# Substitutions in a minibinder against a Rotaria ADP-ribosyltransferase

A tryptophan on a β-strand, with leucine, valine and phenylalanine side chains nearby, marks this site on the NAD(P)(+)–arginine ADP-ribosyltransferase of an unclassified Rotaria.

Target sequence, possibly a single domain: MNRFGDIEASFNELPPVYGYHAEKLVSLEKALEPIESQIDELPRFINIAKRDAHFPSEHGLTHDQSAAVYIYTMEWSDTTLYRVLNKALRSKNRLALKVWFPYLKLFDTALNKLPTVKDVVWRGVPLDIGKHFIKNQIFTWWSINSCSSSVKIIESFIGNNKNATFFLIEAVKGKNISGYTEYKNEDEIILRMGSQFRVKSDVLKQSNGPIL

Starting binder: RRRRRRRRLTREERRELLDRMERILDKLSGRFNALKQLIRFLRRRADDDDEEDDDYLEFLLAFFNDYEDDRDRDDDRDYNLVFIYQFPPKRRR

Predicted starting complex, target first:
Amino acid sequence: MNRFGDIEASFNELPPVYGYHAEKLVSLEKALEPIESQIDELPRFINIAKRDAHFPSEHGLTHDQSAAVYIYTMEWSDTTLYRVLNKALRSKNRLALKVWFPYLKLFDTALNKLPTVKDVVWRGVPLDIGKHFIKNQIFTWWSINSCSSSVKIIESFIGNNKNATFFLIEAVKGKNISGYTEYKNEDEIILRMGSQFRVKSDVLKQSNGPIL
Amino acid sequence: RRRRRRRRLTREERRELLDRMERILDKLSGRFNALKQLIRFLRRRADDDDEEDDDYLEFLLAFFNDYEDDRDRDDDRDYNLVFIYQFPPKRRR
Repeated sequence: MNRFGDIEASFNELPPVYGYHAEKLVSLEKALEPIESQIDELPRFINIAKRDAHFPSEHGLTHDQSAAVYIYTMEWSDTTLYRVLNKALRSKNRLALKVWFPYLKLFDTALNKLPTVKDVVWRGVPLDIGKHFIKNQIFTWWSINSCSSSVKIIESFIGNNKNATFFLIEAVKGKNISGYTEYKNEDEIILRMGSQFRVKSDVLKQSNGPIL
Repeated sequence: RRRRRRRRLTREERRELLDRMERILDKLSGRFNALKQLIRFLRRRADDDDEEDDDYLEFLLAFFNDYEDDRDRDDDRDYNLVFIYQFPPKRRR
């Protein structure tokens, strides 16, 4: 499972995360030092992210800011950065987020410089989580949300899996991080942590026949 | 809330429906580029009789039905809208 399918299916009501706004911008290495024990080989992948991140930036990102976006998109183990971070963001233990604040400051600062899009984006997971959603329900995703504007990316992820749930999202303030990711062809759009959603249709179940 | 059983569309009927959907989206001021990409993808595959593509087409039909009926789309809103589909297993038949 990759970050496009890292989807929050619980509807916990959590306090918003604001404390990182007060952090000073530091290097990526310094921002992630407190996290090192939670993520396998983190120093190695920080070095790779700084080597391979897009820089100089057309959008004015610093090298550390560009690398902060890049490392978020990397996959290297069961404890890769986005998995550990998003699990923490979904947790009721909001004090555990304090160690992430320097990194979140870098990441949020990078996102603020990247293009904002109002467009339709896709996510999908090879699980039946559609049963948790009701038409007109309002819900919040507390983690960082990776979406794609490319249907091919989502199709390849869903593949041959049986009970897939597909999300088509009319985003109001998506952040286009294309060009700053490990794979340029993913057309990734980030919806920020704490994004709010309204379900606009009944969940469509499998039909017994073709579409009219 | 009851769904009528739907007859299977011919390849020509699917193509014509996808063409109509694309024309509607072209009039919506350049929004929905991801939906246009999906429609164009399905058009290129129109000669394949793939049941998975029928699921994508049903997804698009549900979107257009809800969009035409929904009058609360507000450009100043601060929340996202989401449409959720549970796709069937492959090789169901």

The binder's second and third helices cover the surface around target Trp122, while its only strand pairs with target backbone on both sides, along Ala164–Glu170 and Gln196–Leu204. All structures are computed, and every verdict on binding comes from a prediction about the interface, not a measurement. Each design is built on and compared with the best so far, called the reference.

1. What does Val82→Ile in the binder's strand do? Predicted affinity is essentially unchanged, so valine stays. It already sits among target Phe139, Phe167, Ile169, Phe197 and Val199. The longer isoleucine also reaches Trp141, suggesting a pocket that has spare room but gives little reward for filling it.

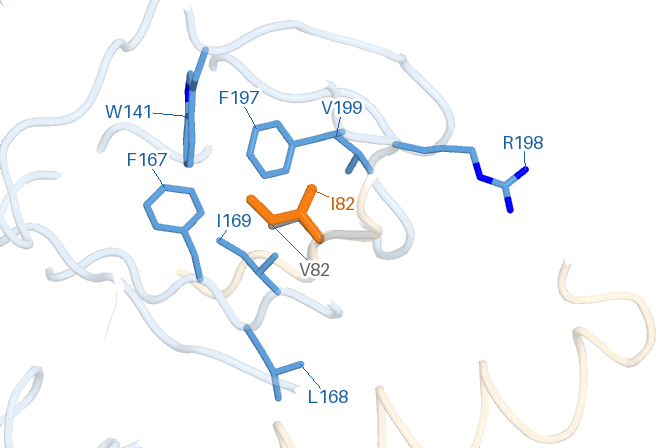
Val82→Ile, with the old side chain gray, the new one orange, and target residues including Trp141, Phe167 and Ile169 blue. Here and below, any dashes link polar atoms that lie close in one sampled model; a bond that most other predictions lack is treated as absent in the text.

2. How does Leu9→Phe/Gln37→Glu, in the opening loop and second helix, fare? It scores level with the reference and is dropped. Position 9 loses its contact with target Leu212, while position 37 trades a glancing approach to Ser149–Val151 for contact with Pro210. The binder shifts and its Asp70 loses a salt bridge to target Lys200, so gains and losses may cancel.

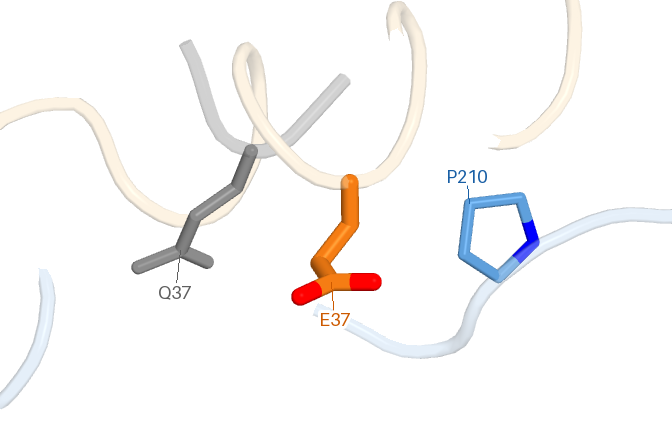
Gln37→Glu beside target Pro210, with the old binder overlaid on the new pose.

3. What follows from Asn33→Pro at the start of the second helix? Predicted affinity increases greatly, and this design becomes the reference. Asparagine only grazes target Asp119, whereas proline rests against it, and nearby binder Arg31 gains a salt bridge to target Glu170. Proline restricts the backbone and suits a helix's first turn, so it may steady this junction against the target.

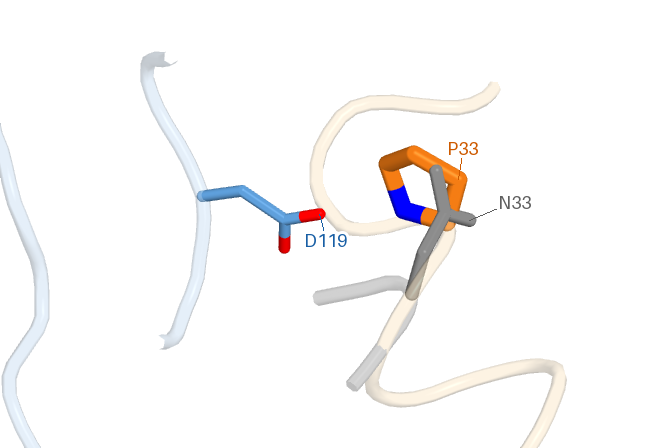
Asn33→Pro next to target Asp119.

4. Where does Glu16→Arg/Tyr85→Phe, in the first helix and the strand, rank? It scores far below the reference and is discarded. Position 16 has no lasting target contact in either form. Without its hydroxyl, the ring at 85 leaves target Lys205 and Gln206 for Trp122 and Leu168. The binder shifts, and its Arg31 loses the bridge to Glu170. That rearrangement may be the cost, but this design cannot assign it to either substitution.

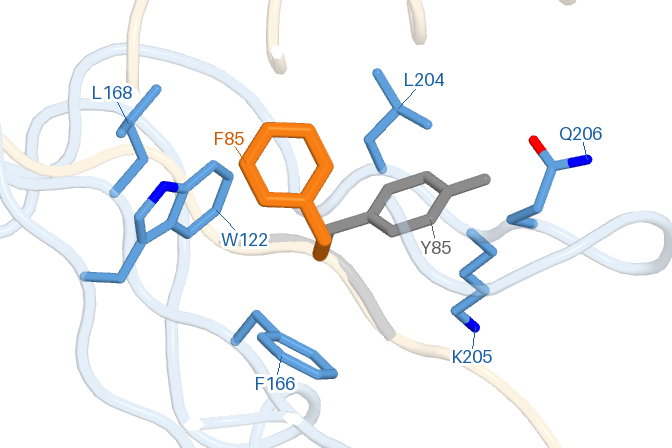
Tyr85→Phe with target Trp122, Phe166, Leu168 and Leu204–Gln206.

5. What is the effect of Leu81→Arg in the strand? Predicted affinity decreases, and the reference stands. Like leucine, arginine lies against target Glu170 and Lys200, but it brings positive charge close to the lysine. Binder Arg77 also loses its salt bridge to Glu170, so a disturbed local charge balance is a possible cause.

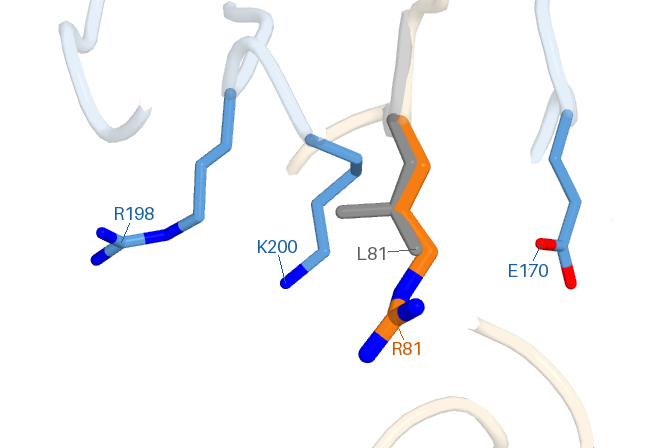
Leu81→Arg near target Glu170, Arg198 and Lys200.

6. What about Ala34→Ser/Leu81→Arg, which adds a second-helix substitution? The pair scores above the reference, and both are carried forward. Serine keeps alanine's backbone hydrogen bond to target Asp119, adds hydroxyl bonds to Asp119 and the Val120 backbone, and touches Ser149. Arg81 makes the same contacts as in design 5. Since only serine separates these two designs, it earns the credit, probably by satisfying polar groups along the target strand.

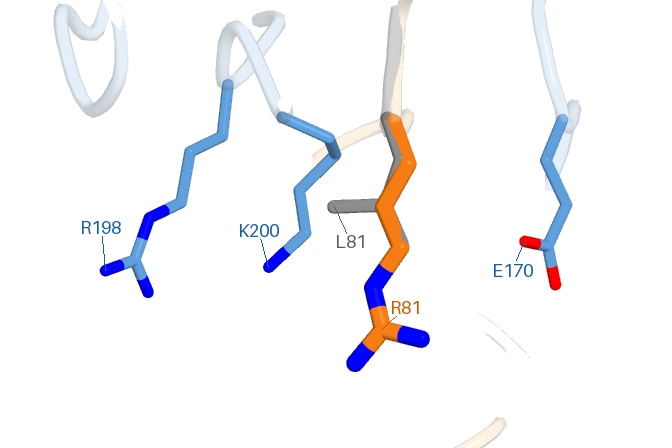
Leu81→Arg in the paired design, with target Glu170, Arg198 and Lys200.

7. How does Asp55→Phe/Ile84→Val/Tyr85→Phe, spanning the third helix and strand, compare? Predicted affinity increases, and all three enter the reference. Asp55 merely brushes target Gln206, whereas Phe55 lies against Glu155 and Phe166. The smaller Val84 keeps target Phe133 and Phe167 but gives up Val199 and Val203, and Phe85 exchanges Lys205 and Gln206 for Leu168. Better cover of the nonpolar surface is a plausible reason, although no substitution is isolated. Phe85, also present in design 4, evidently need not be harmful.

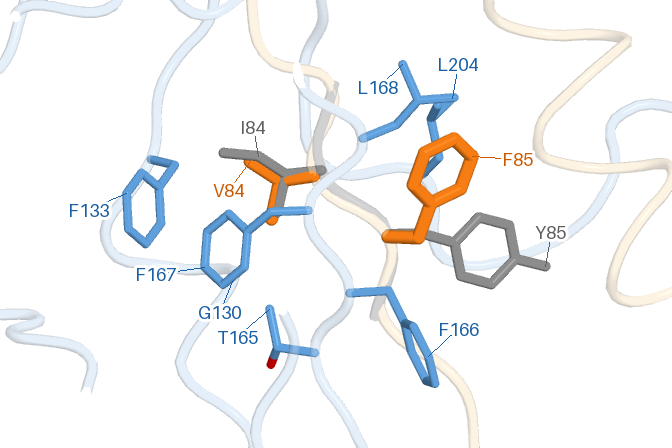
Ile84→Val/Tyr85→Phe among target Phe133, Phe166, Phe167, Leu168 and Leu204.

8. What comes of Arg5→Phe/Glu52→Phe, in the opening loop and third helix? The design scores below the reference and is set aside. Neither original residue holds a target contact. Phe5 only skims target Ile211 and Phe52 finds no steady partner, while binder Phe55 and Tyr56 lose touch with target Glu155. The new rings seem to add hydrophobic surface that the target does little to bury.

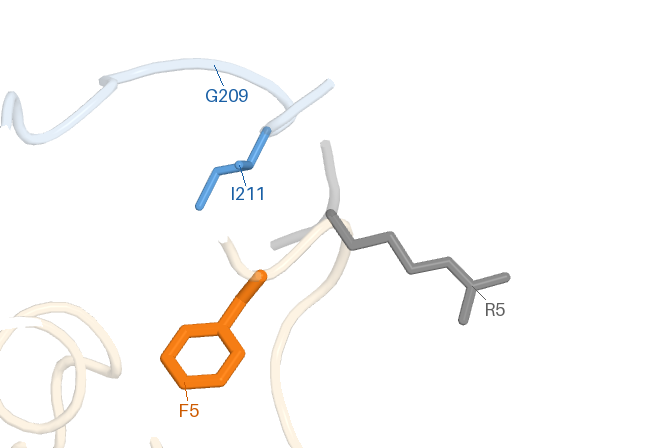
Arg5→Phe near target Gly209 and Ile211.

9. How does Val82→Ile behave in the present reference? Predicted affinity holds steady, and valine remains. Isoleucine adds target Trp141 and Phe197 to valine's contacts, but binder Phe83 loses target Leu204 and binder Phe85 loses Leu168, perhaps offsetting the fuller pocket.

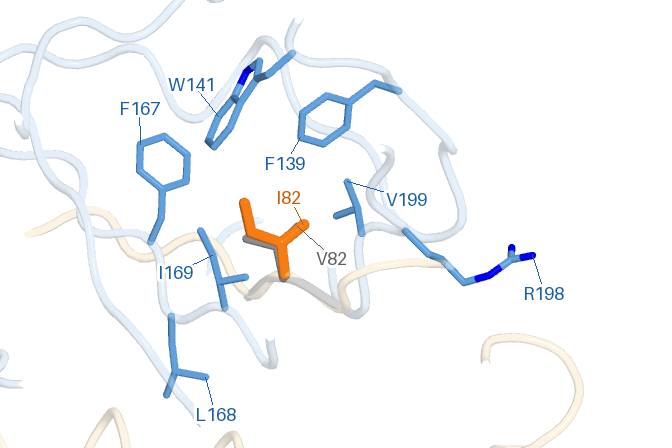
Val82→Ile among target Phe139, Trp141, Phe167, Ile169 and Val199.

10. What happens with Glu58→Leu/Phe63→Asp, both in the third helix? Predicted affinity decreases sharply, and neither is kept. Glu58 hydrogen-bonds to target Ser207 and Phe63 covers Val120 and Leu168, but neither replacement maintains a contact, and the binder moves. A carboxylate is a poor match for that nonpolar patch, making Asp63 the likelier cause, though the lost hydrogen bond may contribute.

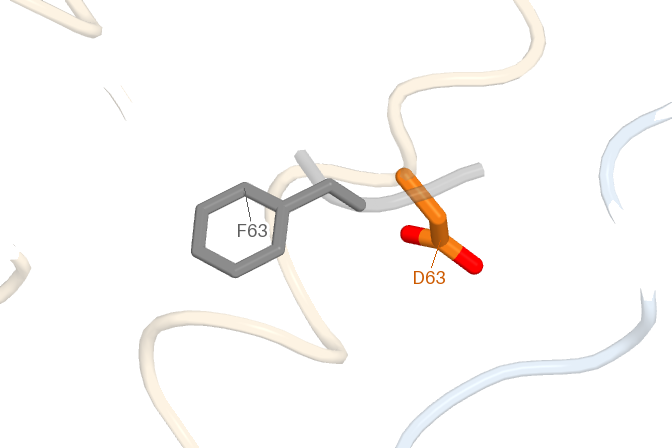
Phe63→Asp with the old binder overlaid on the new pose and no target residue near enough to draw.

11. Where does Phe59→Ala/Tyr79→Leu, in the third helix and the loop before the strand, land? It roughly ties with the reference and is not adopted. Phe59 touches target Trp122, Val151, Phe166 and Leu168, while alanine retains only Trp122. Leu79 keeps tyrosine's contacts with target Ile138 and Gln196 and adds Arg198. The contacts do not explain why losing so central a ring is tolerated.

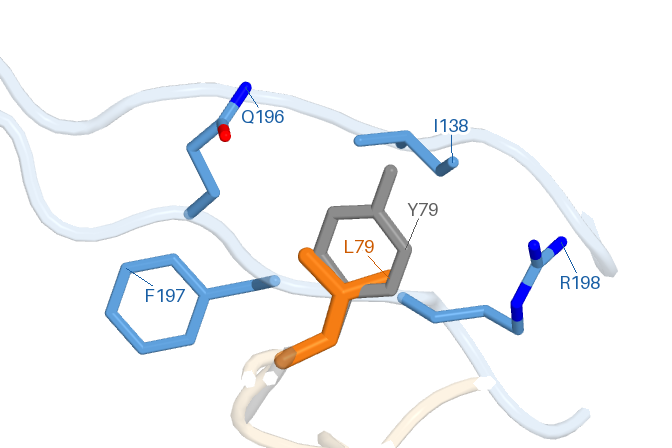
Tyr79→Leu beside target Ile138 and Gln196–Arg198.

12. And Arg1→Gly/Phe59→Ala, where the partner substitution lies at the binder's N-terminus? Predicted affinity is again about the same, leaving the reference in place. Position 1 has no stable target contact either way, and Ala59 again keeps only Trp122. In both alanine designs, binder Phe63 gains target Glu170 and binder Asp66 gains Lys200, so the rest of the helix may compensate.

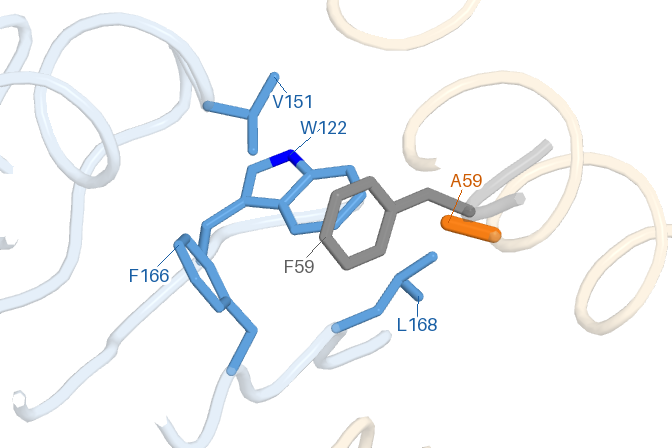
Phe59→Ala with target Trp122, Val151, Phe166 and Leu168.

13. What does Glu16→Arg in the first helix do alone? It scores on a par with the reference and is not retained. Neither side chain engages the target. The charge reversal is therefore unlikely to explain design 4 by itself, although the surrounding sequence now differs.

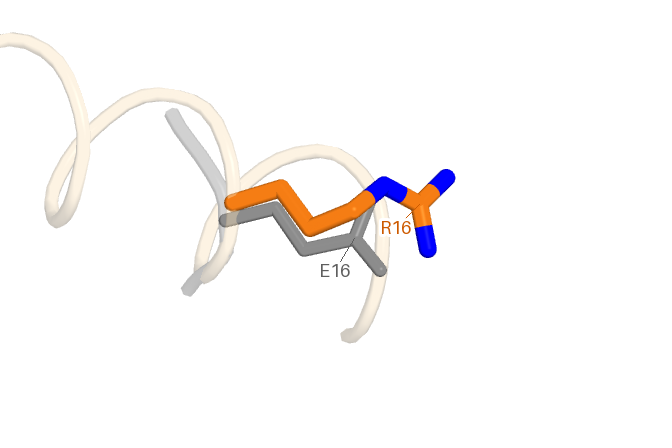
Glu16→Arg, with no target residue close enough to show.

14. How does the loop substitution Tyr79→Phe turn out? Predicted affinity hardly moves, and tyrosine stays. Both rings lean on target Ile138 and Gln196, which suggests that the hydroxyl contributes little.

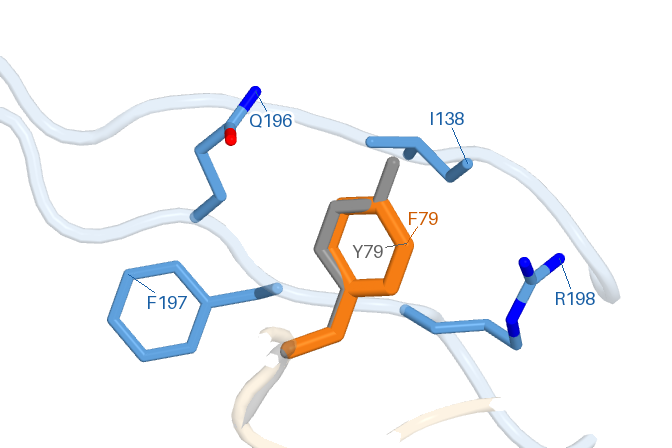
Tyr79→Phe beside target Ile138 and Gln196–Arg198.

15. What results from Phe41→Tyr/Val82→Ile, in the second helix and strand? The design scores about even with the reference and is not kept. Tyr41 preserves the ring's contact with target Lys152 and adds a hydrogen bond to it, while Ile82 repeats the trade seen in design 9. The new bond may do little more than replace bonds to water.

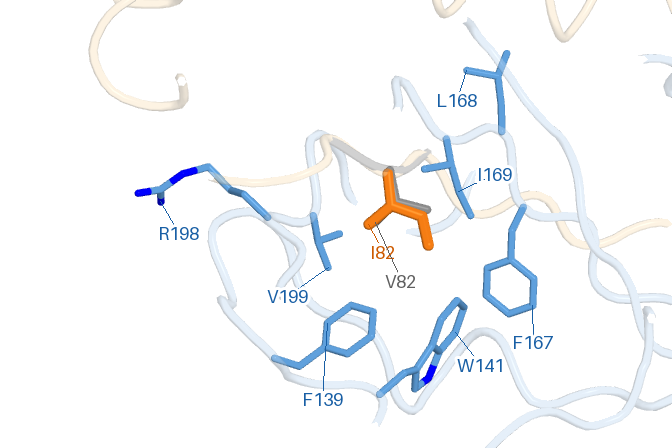
Val82→Ile in the paired design, with target Phe139, Trp141, Phe167, Ile169 and Val199.

The best overall is design 7, which carries Asn33→Pro/Ala34→Ser/Asp55→Phe/Leu81→Arg/Ile84→Val/Tyr85→Phe. Its interface is confidently modelled, and its predicted affinity is far above that of the starting binder.

Final binder: RRRRRRRRLTREERRELLDRMERILDKLSGRFPSLKQLIRFLRRRADDDDEEDDFYLEFLLAFFNDYEDDRDRDDDRDYNRVFVFQFPPKRRR

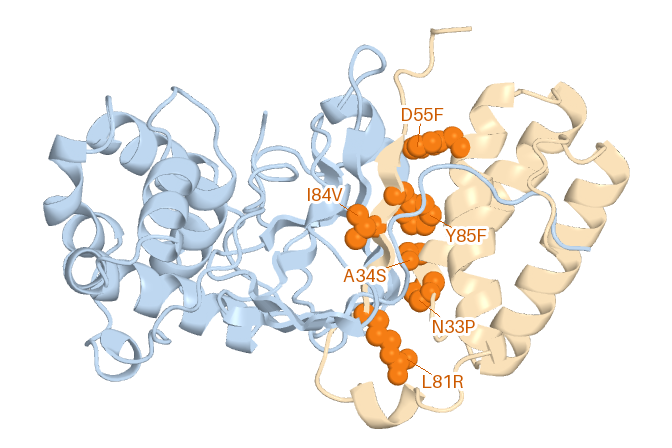
The final complex, with the target pale blue, the binder pale orange and the substituted side chains as orange spheres.

The predictions favor a binder whose strand, residues 80–87, pairs with the target on both edges. Its side chains are aliphatic at 82 and 84, toward target Phe167, and aromatic at 83, 85 and 87, toward Leu168 and Phe166. The clearest gains come at the start of the second helix, from proline at 33 and a small hydrogen-bonding serine at 34 beside target Asp119 and Val120.

Over the nonpolar surface around target Trp122, the favored design places leucines at 35 and 38 and phenylalanines at 55, 59 and 63, though 59 tolerates alanine. Binder position 79 accepts either ring tried, and extra bulk at 82 or a hydroxyl at 41 brings no predicted gain. The predictions argue against a charge at 63 combined with loss of the polar side chain at 58, against arginine at 81 on its own, and against adding aromatic rings where the target offers little surface to meet them.